Side-chain preferences of a minibinder against a bacterial phosphohydrolase

The target was a bacterial metal-dependent phosphohydrolase, possibly a single domain of it. Its site comprised helices and loops in which hydrophobic side chains lay among histidines and charged residues.

Target sequence: MITSKLIGDIEKFVYKQGAPSIFHIDLARNKAVELARKLKGDEKVVELGALLMDCMIAKALALGKLPEHVKMSEDKVAALLVKSRLSDEEKANVLRCVREHHGVKKFYSLESEICCNADCYRFASVSGVIGGMINSPGIPLDELAKLYSLKADEKWNALSLGICKRELKDQYRIIKLFLGSYHKN

Starting binder, 70 residues in three helices: MSFLDYFNKFKKTKDSKKVYDEMEKEALEKLLKARKSSGGGSSEESEKKYEEIYKQYIKRIKKVIILFYL

All structures and changes in binding described here were computed, not measured. Each variant introduced swaps into the parent, the best binder up to that point.

1. Lys63→Arg/Leu70→Glu replaced a lysine hydrogen-bonded to the backbone of target Pro137 and the terminal leucine, which lay against target Pro20, His24, Asp54 and Phe123. In this variant, predicted recognition of the target was intact, and the parent was kept. Arg63 met target Ile139, while Glu70 lost the Asp54 contact and a backbone bond to target His102 but hydrogen-bonded to His24, perhaps in compensation.

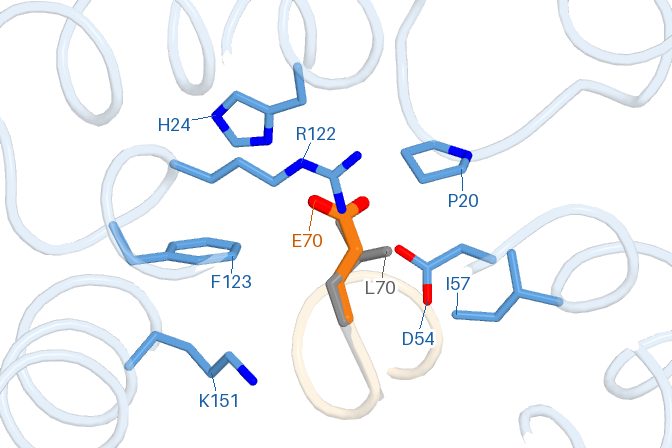
Leu70→Glu near target Pro20, His24 and Phe123, with the old side chain gray, the new one orange and target residues blue. The close-ups each come from a single predicted structure, whose polar contacts are dashed; only those that persist from model to model count as bonds in the text.

2. Arg60→Ala/Ile65→Leu altered the third helix, where arginine lay along target Gly138, Ile139 and Pro140, and isoleucine touched target Leu61 and Leu66. The swaps made predicted binding stronger and were carried forward. Ala60 touched only Ile139, Leu65 kept both leucine contacts, and binder Phe3 gained a backbone hydrogen bond to target Glu143. A small residue may have fitted the target loop better, although neither swap was tested alone.

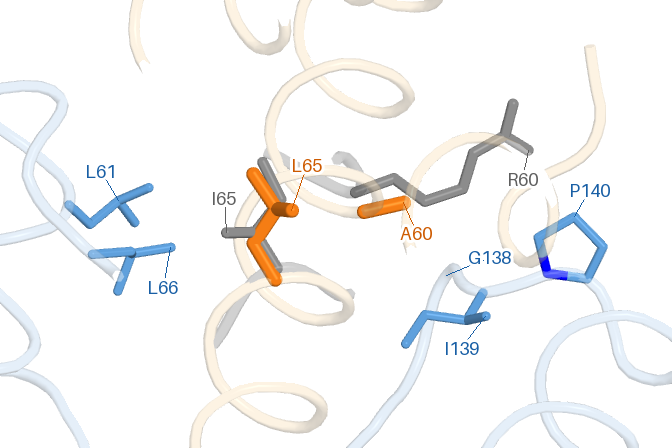
Arg60→Ala/Ile65→Leu with target Leu61, Leu66 and Gly138 to Pro140.

3. Ser16→Thr/Phe68→Val changed a serine that grazed target Gly64 and Pro67, and a phenylalanine resting on target Leu147 and Leu150. This form of the binder was predicted to grip more tightly and became the parent. Thr16 hydrogen-bonded to the Gly64 backbone and pressed against Pro67, whereas Val68 only brushed target Lys151. Threonine, offering both a hydroxyl and a methyl group, may have outweighed the lost aromatic packing.

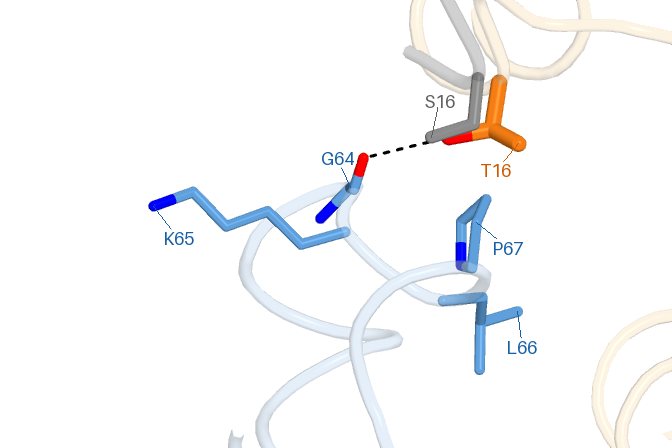
Ser16→Thr beside target Gly64 to Pro67.

4. Asp5→Glu/Phe7→Tyr/Leu67→Met involved an aspartate without a lasting partner, a phenylalanine on target Leu147, Leu150 and Lys151, and a leucine on target Phe123 and Tyr148. Modelled recognition was better, and all three swaps were retained. Glu5 stayed free and Tyr7 kept the same partners, while Met67 added packing against Lys151. Flexible methionine may have fitted better beside the aromatic rings, but its contribution was not isolated.

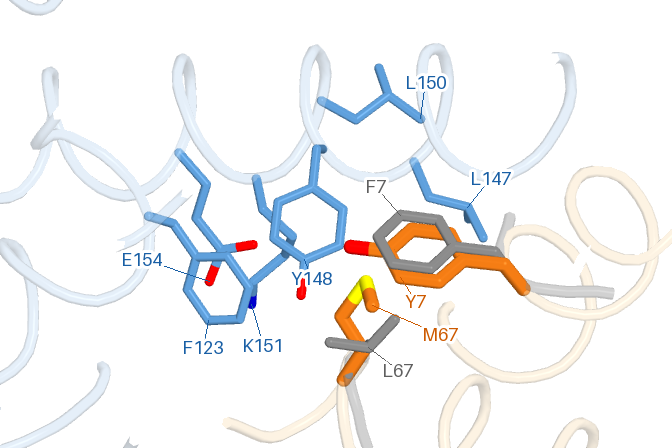
Leu67→Met and Phe7→Tyr among target Phe123, Leu147, Tyr148, Leu150 and Lys151.

5. Ala60→Tyr/Lys63→Gln replaced the alanine against target Gly138 and a lysine that touched target Asn135 and Ser136, hydrogen-bonding to the Asn135 backbone. The pair made computed binding weaker and was dropped. Tyr60 reached target Ile139 as well as Gly138, but Gln63 only skimmed the surface. Either the lost hydrogen bond or added bulk beside the loop could have been responsible.

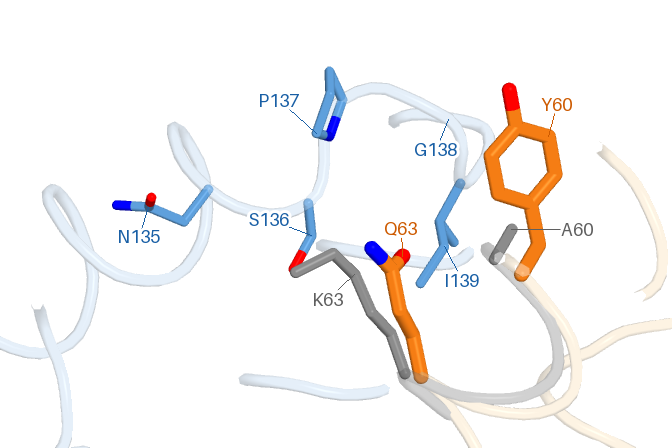
Ala60→Tyr/Lys63→Gln along target Asn135 to Ile139.

6. Lys11→Gln/Leu65→Ala removed a lysine in faint contact with target Glu154 and a leucine set against target Leu61. This form was expected to grip just as tightly, so the parent stood. Gln11 had no stable partner and Ala65 made only marginal contacts, while binder Thr16 gained target Leu66. A large side chain at position 65 thus appeared dispensable.

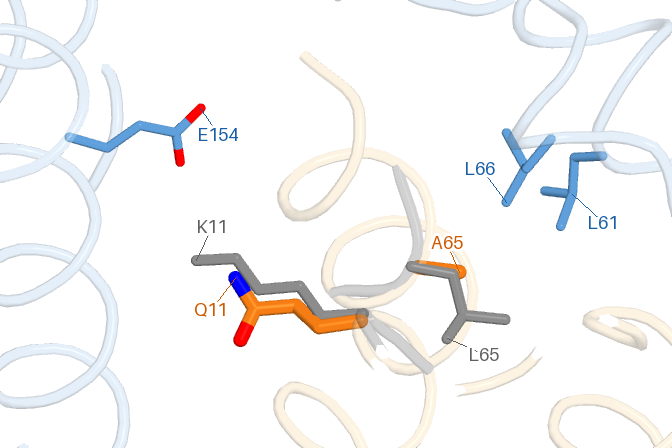
Lys11→Gln/Leu65→Ala with target Leu61, Leu66 and Glu154.

7. Leu4→Met/Ala60→Pro/Val68→Tyr changed a leucine on target Lys146 and Leu147, the alanine on target Gly138, and a valine grazing target Lys151. Predicted recognition was far poorer, and the variant was discarded. Met4 touched more of the target, Pro60 kept Gly138, and Tyr68 formed a backbone bond to Lys151, so these contacts did not explain the loss. Proline, which lacks a backbone amide hydrogen, may have disturbed the third helix.

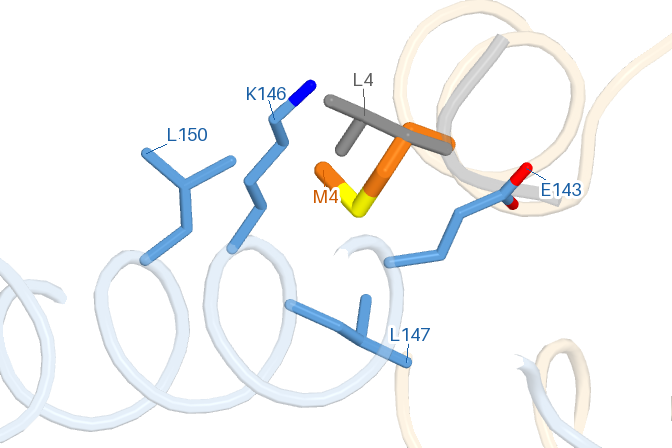
Leu4→Met beside target Glu143, Lys146, Leu147 and Leu150.

8. Asn8→Val/Ala60→Phe exchanged an asparagine that scarcely reached target Leu150 and, again, the alanine on target Gly138. The swaps made predicted binding much weaker and were not kept. Val8 found no regular partner, and Phe60 lay on target Ile139 and Pro140. Binder Val64 lost Ile139 and Thr16 lost its hydrogen bond, suggesting that the ring had pushed the binder out of position.

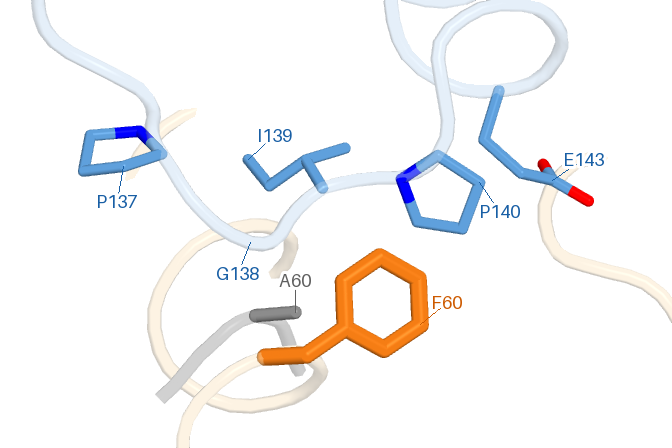
Ala60→Phe near target Pro137 to Pro140 and Glu143.

9. Ser2→Arg/Val64→Ile enlarged a serine lightly touching target Glu143 and a valine seated on target Ile139. This form gripped about as tightly in the prediction, leaving the parent in place. Arg2 made a backbone bond to Glu143, Ile64 kept Ile139, and binder Met1 joined the interface. Contacts at a presumably mobile chain end may have been worth little, or were offset by losses at binder Tyr7 and Ala60.

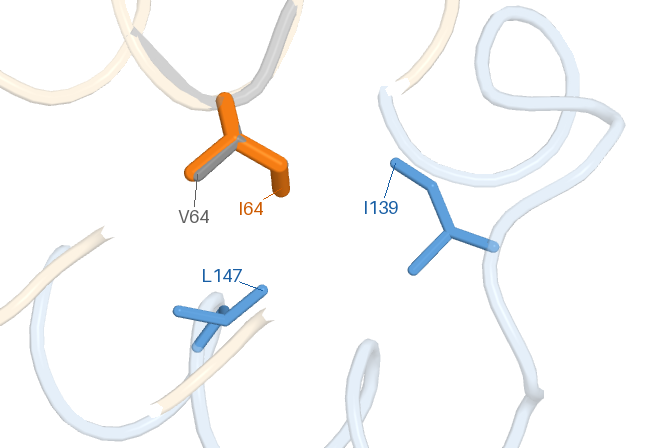
Val64→Ile with target Ile139 and Leu147.

10. Lys11→Arg/Tyr20→Phe altered the lysine near target Glu154 and a tyrosine leaning on target Leu61. Computed recognition was intact, and the parent was unchanged. Neither new residue held a persistent contact, which suggested that the packing of Tyr20 contributed little.

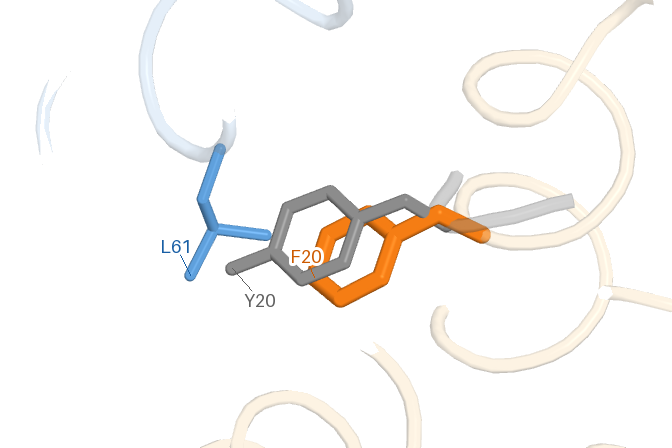
Tyr20→Phe with target Leu61.

11. Leu4→Gln/Leu70→Phe replaced one leucine on target Lys146 and Leu147 and another on target Pro20, His24 and Phe123. Together they made modelled binding weaker and were set aside. Gln4 traded Leu147 for target Leu150, while Phe70 added target Asp54, Arg122 and a backbone bond to His102. A polar amide beside leucines, or a large ring beside charged groups, may have cost more than the new contacts returned.

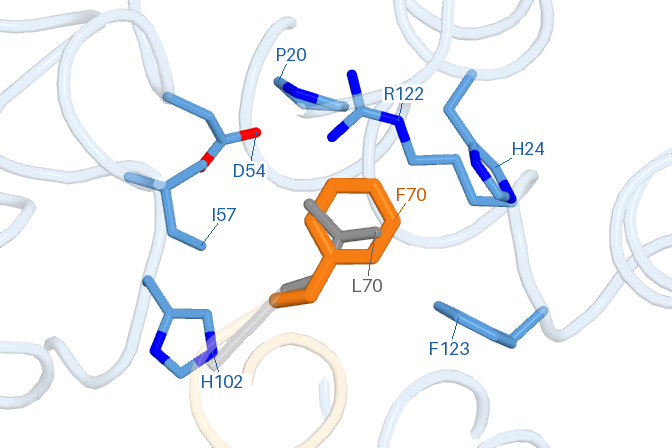
Leu70→Phe among target Pro20, His24, Asp54, His102, Arg122 and Phe123.

12. Leu4→Phe/Tyr7→Lys/Lys63→Phe changed the same first-helix leucine, the tyrosine spanning target Leu147, Leu150 and Lys151, and the lysine bonded to target Asn135. This form was predicted to grip far less tightly and was discarded. Phe4 exchanged Leu147 for Leu150, Lys7 retained only Leu147, and Phe63 met target Ser136 and Ile139 without a hydrogen bond. That missing bond and a positive charge near Lys151 were both plausible causes.

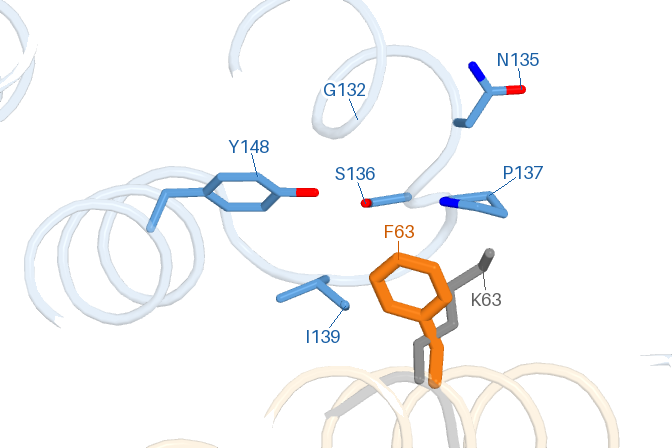
Lys63→Phe near target Asn135, Ser136, Ile139 and Tyr148.

13. Asn8→Thr/Ile66→Leu affected the asparagine near target Leu150 and an isoleucine against target Ile57 and Leu61. Predicted recognition was preserved, and the parent remained. Thr8 had no lasting contact, while the new leucine kept both partners and added target Ala19. Binder Lys11 gained a salt bridge to target Glu154, but packing lost elsewhere may have cancelled these gains.

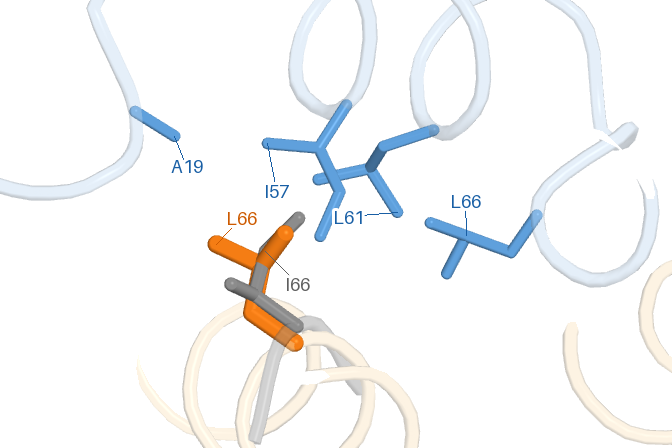
Ile66→Leu with target Ala19, Ile57, Leu61 and Leu66.

14. Phe10→Met/Leu65→Tyr replaced a phenylalanine on target Leu66 and the leucine on target Leu61. The swaps made predicted binding stronger, giving a new parent. Met10 only grazed Leu66, and Tyr65 stayed on Leu61. The ring may have covered that leucine more fully, but the contacts did not explain the gain or assign it to either swap.

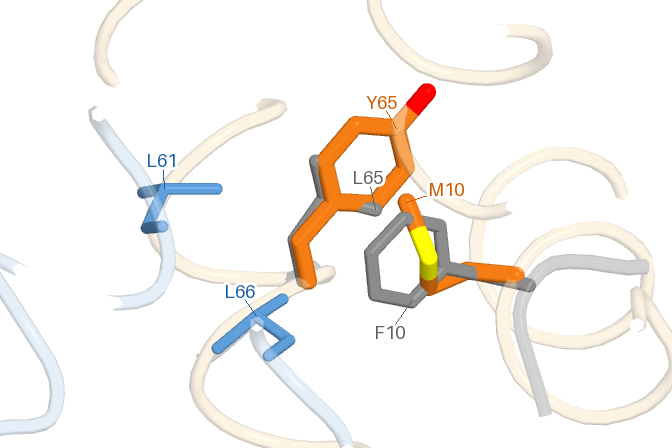
Phe10→Met/Leu65→Tyr beside target Leu61 and Leu66.

15. Ser2→Thr/Leu4→Ile changed the serine near target Glu143 and a leucine that touched target Lys146 and made a backbone bond to Glu143. This form was computed to grip just as tightly and was not adopted. Thr2 remained peripheral, while Ile4 kept the bond and added packing on target Glu143 and Leu147. Either aliphatic isomer seemed adequate there.

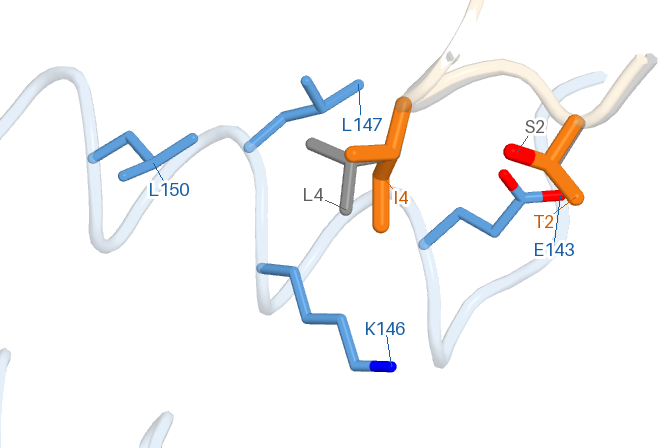
Ser2→Thr/Leu4→Ile with target Glu143, Lys146, Leu147 and Leu150.

16. Tyr20→Lys/Gln56→Leu/Tyr65→Leu removed both tyrosines on target Leu61, along with a glutamine lacking a stable partner. Predicted recognition was far poorer, and the parent was kept. The binder could not be placed reliably, so no new contacts could be assigned. Because Leu65 had served in earlier parents, suspicion fell on a charge near Leu61 or an effect of Lys20 or Leu56 on the binder's fold.

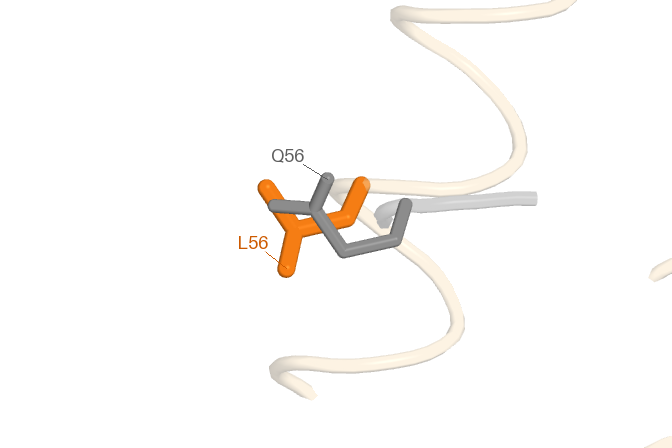
Gln56→Leu laid onto the parent's pose, with no target residue near enough to draw.

17. Tyr20→Ala/Ile66→Val shortened the tyrosine on target Leu61 and the isoleucine on target Ala19, Ile57 and Leu61. The swaps left expected binding about the same, and the parent stood. Ala20 made no consistent contact, and Val66 kept only Ala19 and Ile57. Loss of the Tyr20 ring alone was therefore unlikely to explain the preceding result.

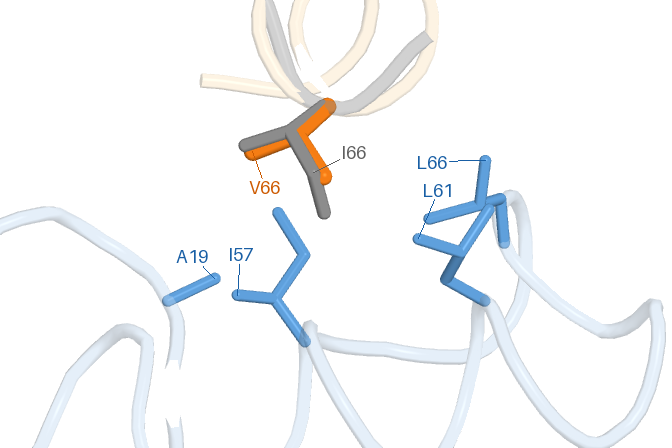
Ile66→Val near target Ala19, Ile57, Leu61 and Leu66.

The best design was variant 14, which differed from the start by Asp5→Glu/Phe7→Tyr/Phe10→Met/Ser16→Thr/Arg60→Ala/Ile65→Tyr/Leu67→Met/Phe68→Val. Its predicted binding was far better than that of the starting binder, and its interface was modelled with confidence.

Final sequence: MSFLEYYNKMKKTKDTKKVYDEMEKEALEKLLKARKSSGGGSSEESEKKYEEIYKQYIKAIKKVYIMVYL

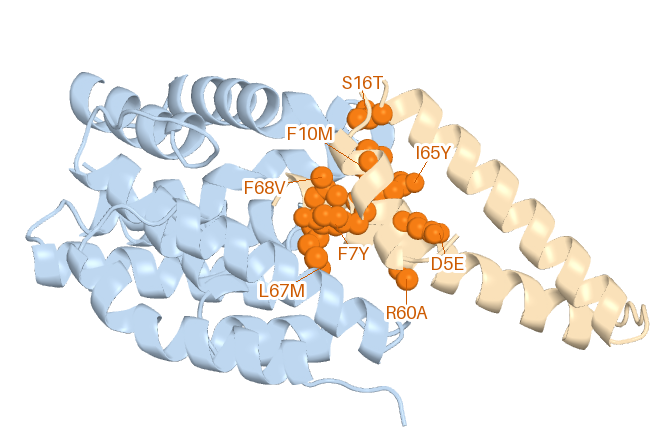
The final complex, with the target pale blue, the binder pale orange and side chains that differ from the start as orange spheres.

The predictions favored an interface carried by the binder's third helix and tail. There, an aliphatic residue at 66 met target Ala19 and Ile57, methionine at 67 met target Phe123 and Tyr148, and the unvaried Tyr69 met target Leu66, Pro67 and His69. Tyrosine at 65 on target Leu61 was favored together with methionine at 10, while position 70 accepted leucine or glutamate. Along the target stretch from Asn135 to Pro140, the preferred binder residues were a small alanine at 60 and a hydrogen-bonding lysine at 63. The other helices supplied leucine or isoleucine at 4, an aromatic ring at 7 over target Leu147 and Leu150, and threonine at 16 for the backbone of target Gly64.

The predictions most consistently disfavored variants with an aromatic residue or proline at binder position 60. Glutamine or phenylalanine at 63, lysine at 7 or 20, glutamine at 4 and phenylalanine at 70 also accompanied losses, although none was tested alone. Additional contacts did not by themselves ensure stronger predicted binding.